# Reshaping a nanobody interface with a DUF4440 protein

The target, a bacterial DUF4440 domain-containing protein: MTEDEHAIRALVDTWMSASKAGDTQTLLGLMTDDMVFMTPDREPFGKQAFAAASQAQQGMRIEGTAEILELRVVGDWAFMRNRIDIRVWPPGTAEPIRHAGYTLTLAHKNAAGQWQLARDANLVGPKP

The starting nanobody: EVQLLESGGGEVQPGGSLRLSCAASGFTISTYLTSWYRQAPGKQREWVSHIDSSGKTAYAESVKGRFTISRDNAKNTLYLQMSSLRAEDTAVYYCARLSTFGGIAYDVWGQGTLVTVKP

This is the structural model for those sequences.
Amino acid sequence: MTEDEHAIRALVDTWMSASKAGDTQTLLGLMTDDMVFMTPDREPFGKQAFAAASQAQQGMRIEGTAEILELRVVGDWAFMRNRIDIRVWPPGTAEPIRHAGYTLTLAHKNAAGQWQLARDANLVGPKP
Amino acid sequence: EVQLLESGGGEVQPGGSLRLSCAASGFTISTYLTSWYRQAPGKQREWVSHIDSSGKTAYAESVKGRFTISRDNAKNTLYLQMSSLRAEDTAVYYCARLSTFGGIAYDVWGQGTLVTVKP
Repeated sequence: MTEDEHAIRALVDTWMSASKAGDTQTLLGLMTDDMVFMTPDREPFGKQAFAAASQAQQGMRIEGTAEILELRVVGDWAFMRNRIDIRVWPPGTAEPIRHAGYTLTLAHKNAAGQWQLARDANLVGPKP
Repeated sequence: EVQLLESGGGEVQPGGSLRLSCAASGFTISTYLTSWYRQAPGKQREWVSHIDSSGKTAYAESVKGRFTISRDNAKNTLYLQMSSLRAEDTAVYYCARLSTFGGIAYDVWGQGTLVTVKP
């Protein structure tokens, strides 16, 4: 496993732990300034909209996994195909609501040699 | 574009009633769990009620028996019928859509509507 592959896998691990902790500042540091998120049903959005949504979150318990199924590094760019499987406990629920599906995520290596998320196409949705 | 827009707030006497509306555009409201939250000045935003895609409802203990959440699929609108209002119900009320990605549980919020219960 190359140094770049190790760094990208660490990036994903940090993203997942920061997400579960509600750590908006860490998440913002893991993405490029021009990050673009694409999710079903809405126009693509960027870093600022992500931050506002993350900060508005209320006491939500989130558990789950992100698994890299495919990782390709091409120069200072990488793409990964991921399987996401998470459970969310909204207030007033005894049973979690499962969200699962796949993402295609691009990462970019900056001039300092750090990998950051740059583009995310997210096909995750509610599952029984 | 995806939006939630609250309306129906205002001033009311204790024991009074109000109905809040949350109009959804850009998505079908019945396919998501949608929630009402409220935030009193200087307090954290707190959950009030939700209705899930199957129509199951839940309520915070503080509002059980007084508030009723409902959904009109033809109008793509979420409602909160509030009765027996108390001073502690004074808050800005928000609706939100549950959709998780990247660690965010609610990805769409409205701008809020103010409910004031006066003495």

The site spanned helix, strand and loop residues. The nanobody's third binding loop, CDR3, met the target's helical F50, A53 and S54, strand residues V88, I97 and H99, and loop residues including R42, F45, Q57 and M60. Numbering is sequential along each chain, without an antibody scheme.

All structures and binding outcomes were computed, and none was measured. Each design was built from and compared with the best so far, called the reference.

## 1. A105R and Y106D

Binder A105 made a backbone hydrogen bond to target Q57, and both A105 and Y106 touched target M60. Predicted binding was sharply reduced. No reliable pose emerged; charged groups may have suited the nonpolar methionine poorly, but neither swap was isolated.

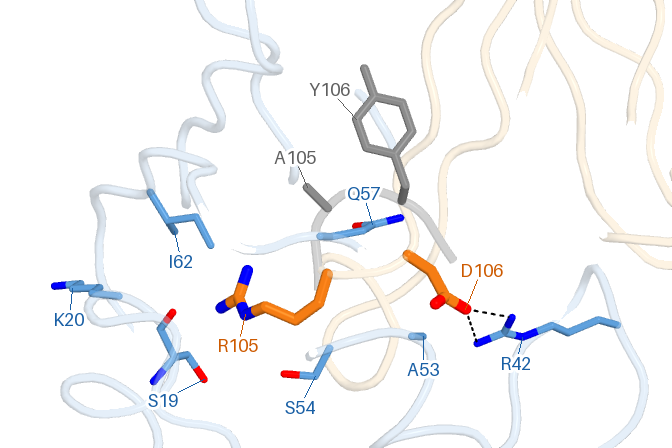
A105R and Y106D near target R42, Q57 and I62, with old side chains gray, new ones orange and target residues blue. Here and below, any dashes link polar atoms that lie close in one sampled model; a bond that most other predictions lack is treated as absent in the text.

## 2. T100S

Binder T100 touched target V88 and hydrogen-bonded to target H99. The swap left predicted binding essentially unchanged and was not kept. Serine retained only packing against H99, suggesting that the hydrogen bond contributed little.

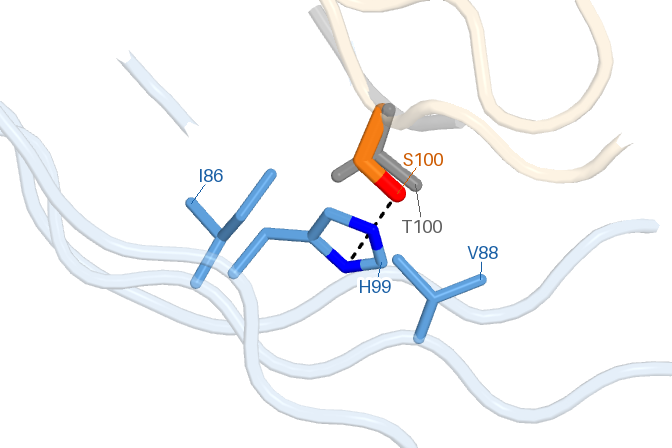
T100S beside target I86, V88 and H99.

## 3. Y106M

The ring of binder Y106 rested against target M60. With methionine, predicted binding was greatly reduced. The complex could not be modelled confidently, but hydrophobic character alone apparently could not replace tyrosine.

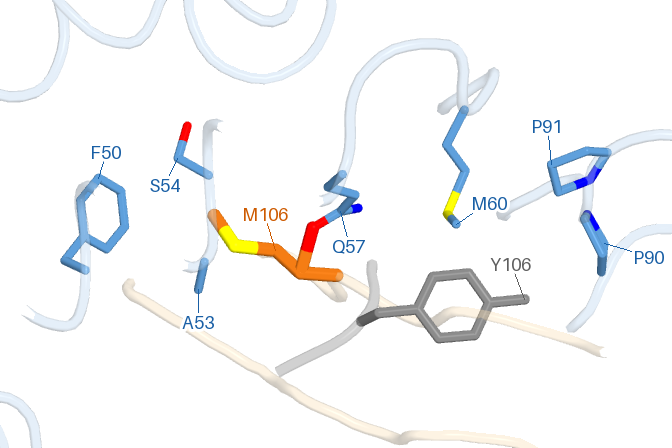
Y106M with target A53, Q57 and M60.

## 4. R97S

Binder R97 only grazed target D41. This swap reduced predicted binding severely. No dependable pose remained to explain why; arginine may have supported the shape of CDR3 from its base.

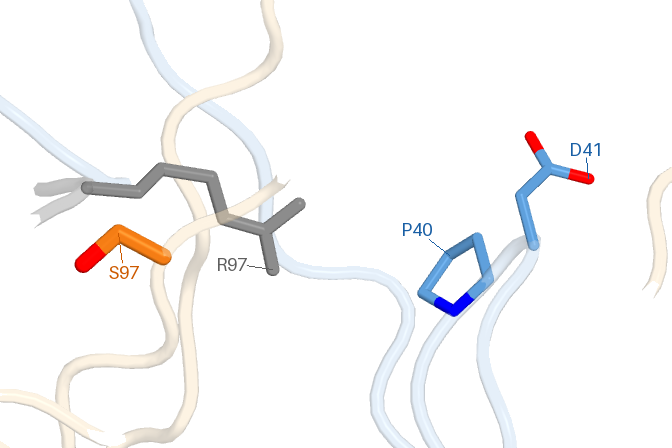
R97S near target P40 and D41.

## 5. G103H and I104L

Binder G103 brushed target S19, Q57 and I62, while binder I104 lay against target F50, A53 and S54. Predicted binding was about unchanged, and the reference stood. Histidine reached target W15 and leucine added target F45. Binder S99 gained a backbone hydrogen bond to target H99 as binder T100 lost its bond there and its contact with target V88, so gains and losses may have cancelled.

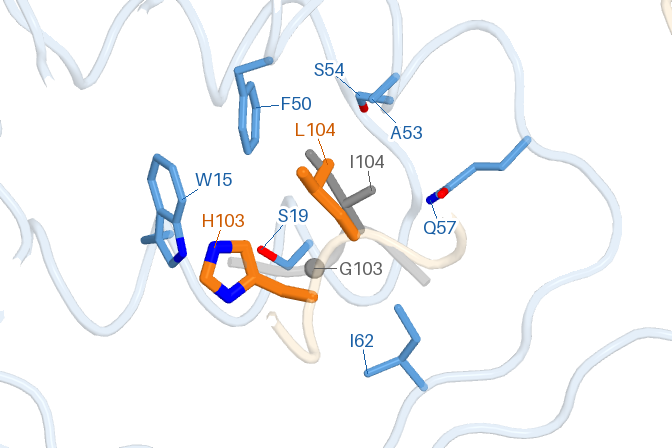
G103H and I104L among target W15, S19, F50 and S54.

## 6. Y106V

Valine replaced the binder tyrosine that touched target M60. Predicted binding was reduced. The pose was uncertain, though a short, branched side chain was plausibly a poor substitute for a broad ring.

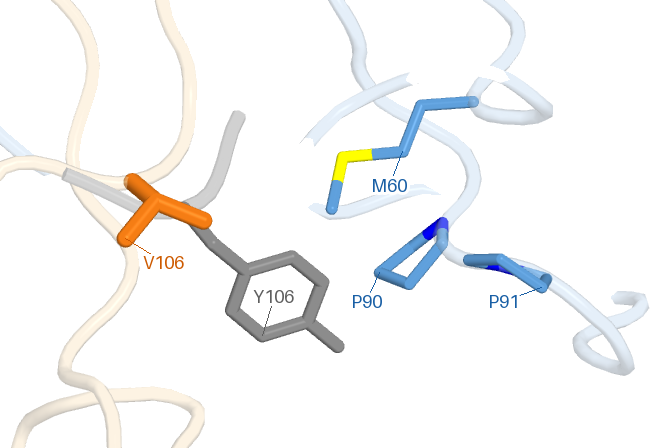
Y106V near target M60, P90 and P91.

## 7. F101W and V108Y

Binder F101 contacted target T39 and F45, and binder V108 skimmed target R42. Together the swaps reduced predicted binding. No trustworthy pose resulted; either larger side chain could have crowded the interface.

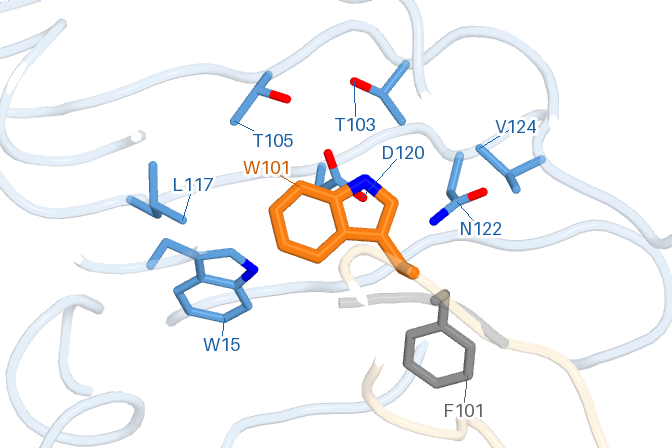
F101W with target W15, D120 and N122.

## 8. T100V

Binder T100, which touched target V88 and hydrogen-bonded to target H99, had its hydroxyl exchanged for a methyl. Predicted binding improved, and this design became the reference.

Valine packed against target I86 and H99, so a nonpolar group probably suited this largely hydrophobic strand surface. Contacts also shifted elsewhere: binder Y32 reached target P126, binder A105 lost its bond to target Q57, and binder Y106 left target M60.

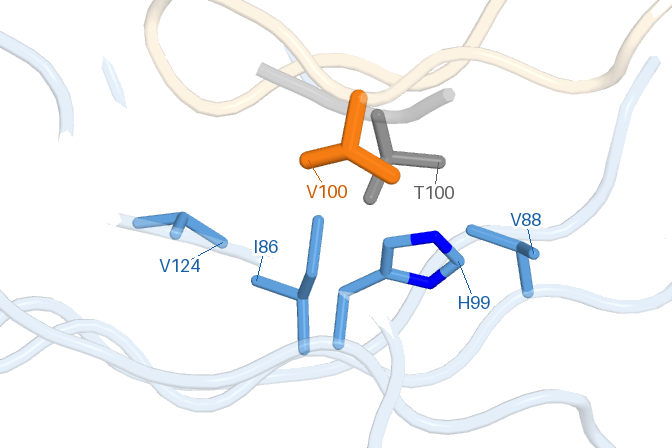
T100V beside target I86, V88 and H99.

## 9. Y106H

Binder Y106 now lay against target A53 and Q57. Histidine reduced predicted binding. It touched target A53 and S54 and hydrogen-bonded to the S54 backbone, which perhaps did not repay the lost packing against Q57.

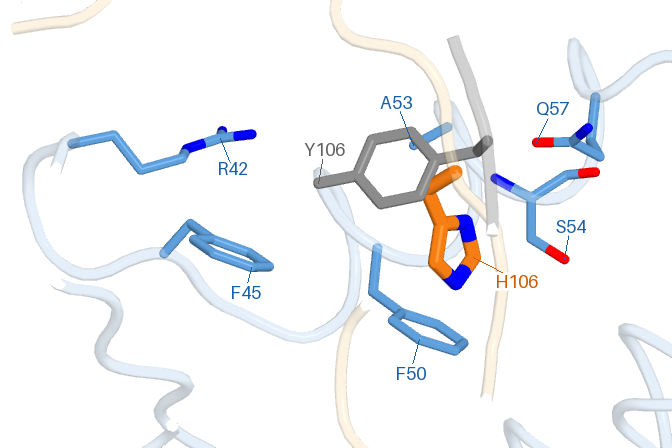
Y106H near target A53, S54 and Q57.

## 10. D107L

Binder D107 had no consistent target contact in the reference. With leucine, predicted binding improved, and the swap was carried forward alongside T100V. Leucine met target M60, and binder A105 regained its backbone bond to target Q57. Trading a charge with no steady target partner for nonpolar packing was the likely benefit.

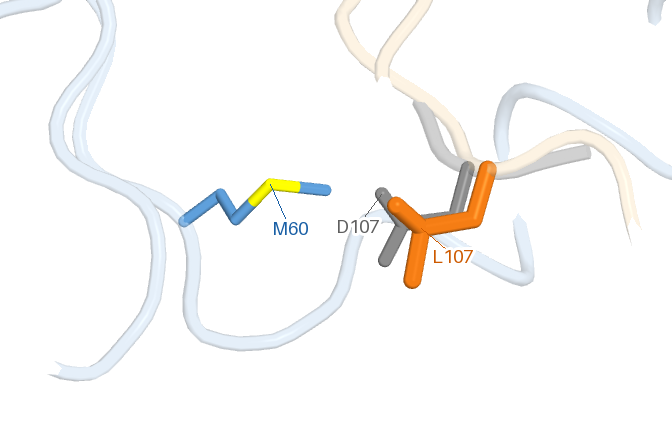
D107L beside target M60.

## 11. G102D

The backbone of binder G102 hydrogen-bonded to target W15. Predicted binding was practically unchanged, so glycine stayed. Aspartate kept that bond, packed against W15 and hydrogen-bonded to target N122, but repulsion from nearby target D120 may have offset the gains.

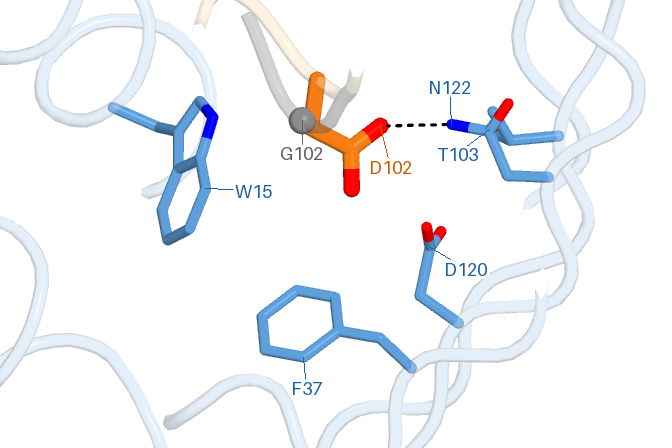
G102D with target W15, D120 and N122.

## 12. S99D and Y106H

Binder S99 lacked a stable target contact, while binder Y106 now hydrogen-bonded to target R42 and touched target A53. The pair improved predicted binding, and both swaps entered the reference.

Aspartate formed a salt bridge with R42, although binder R97 also came near that like charge. Histidine lay against target A53, A56 and Q57, and binder Y37 gained a hydrogen bond to the backbone of target P91. Histidine alone had fared worse in an earlier reference, making the salt bridge a plausible explanation, but S99D was never tested separately.

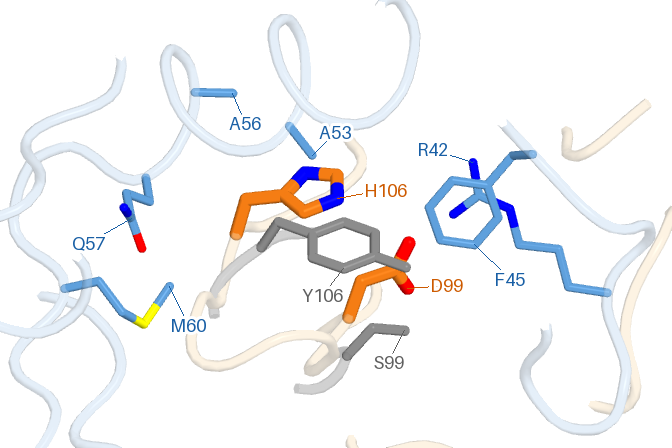
S99D and Y106H among target R42, A53, A56 and Q57.

## 13. A105F and H106K

Binder A105 touched target M60, I62 and V88 and bonded through its backbone to target Q57; binder H106 contacted target A53, A56 and Q57. Predicted binding was reduced. Phenylalanine added target I86 and H99 but lost the backbone bond, and lysine kept only A53. Binder L98 and V100 both left target V88, suggesting that the added bulk displaced its neighbours, though either swap could have been responsible.

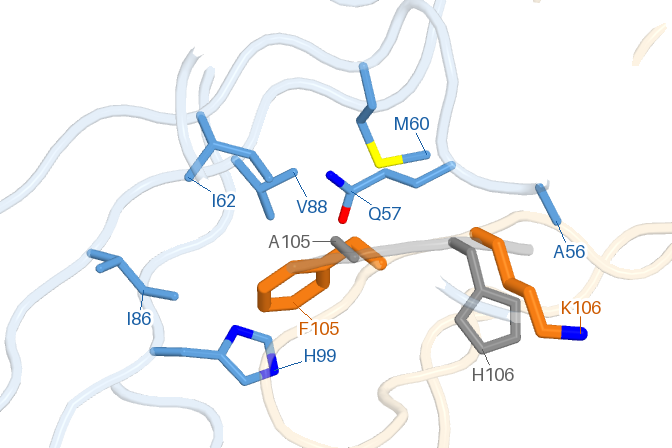
A105F and H106K near target Q57, M60, I62 and V88.

## 14. H106S

Binder H106 spanned target A53, A56 and Q57. Shortening it to serine reduced predicted binding. Only the A53 contact survived, probably because serine was too small to cover the same surface.

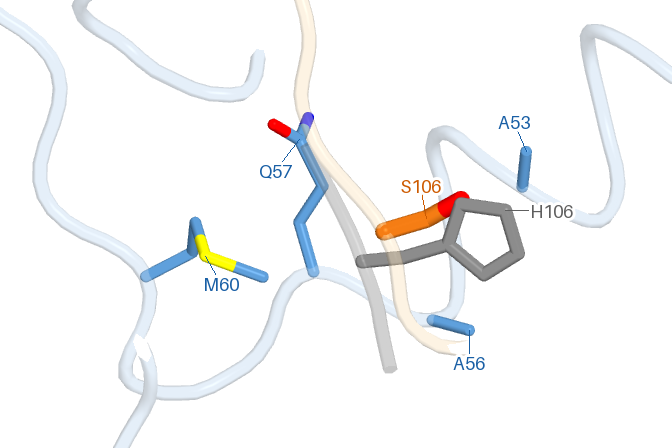
H106S beside target A53, A56 and Q57.

## 15. I104F and A105L

Binder I104 touched target F50, A53, S54 and Q57, while binder A105 sat against target M60, I62 and V88 and bonded to Q57. Predicted binding was reduced by a wide margin. No credible pose was found; one or both larger residues may have exceeded the available room.

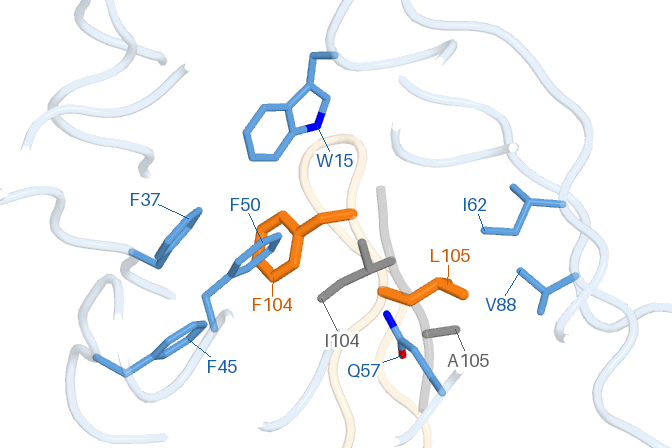
I104F and A105L among target F50, Q57, I62 and V88.

## The resulting design

Design 12 was the best overall, carrying S99D, T100V, Y106H and D107L, with predicted binding greatly improved over the start.

Its sequence: EVQLLESGGGEVQPGGSLRLSCAASGFTISTYLTSWYRQAPGKQREWVSHIDSSGKTAYAESVKGRFTISRDNAKNTLYLQMSSLRAEDTAVYYCARLDVFGGIAHLVWGQGTLVTVKP

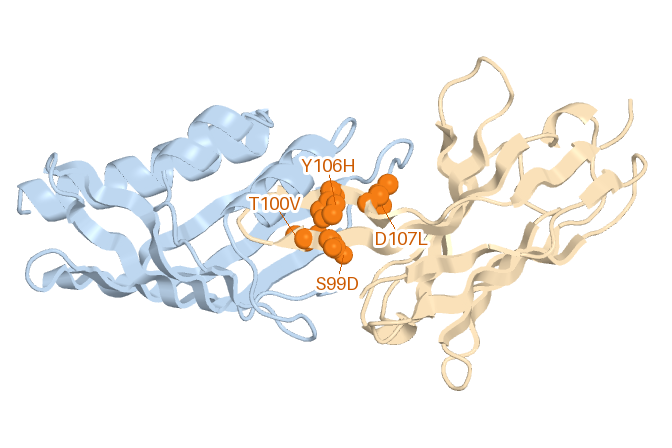
The whole final complex, with the target pale blue, the binder pale orange and side chains that differ from the start as orange spheres.

## What this target wants

The predictions favored an interface carried mainly by CDR3, with nonpolar side chains facing nonpolar target surface: valine at binder position 100 against target V88 and H99, and leucine at 107, which met target M60 at first and P91 in the final model. They also favored aspartate at binder 99, facing target R42, in combination with histidine at 106. Position 106 did best with an aromatic ring, the choice apparently depending on its surroundings.

The favored design retained binder R97, along with F101 against target F45 and F50, I104 against the helix, and a small A105 whose backbone bonded to target Q57. The predictions argued against serine at binder 97, non-aromatic residues at 106, and the paired swaps that enlarged 101 or 105. Designs adding side chains at binder glycines 102 or 103 made new contacts without a clear gain in predicted binding.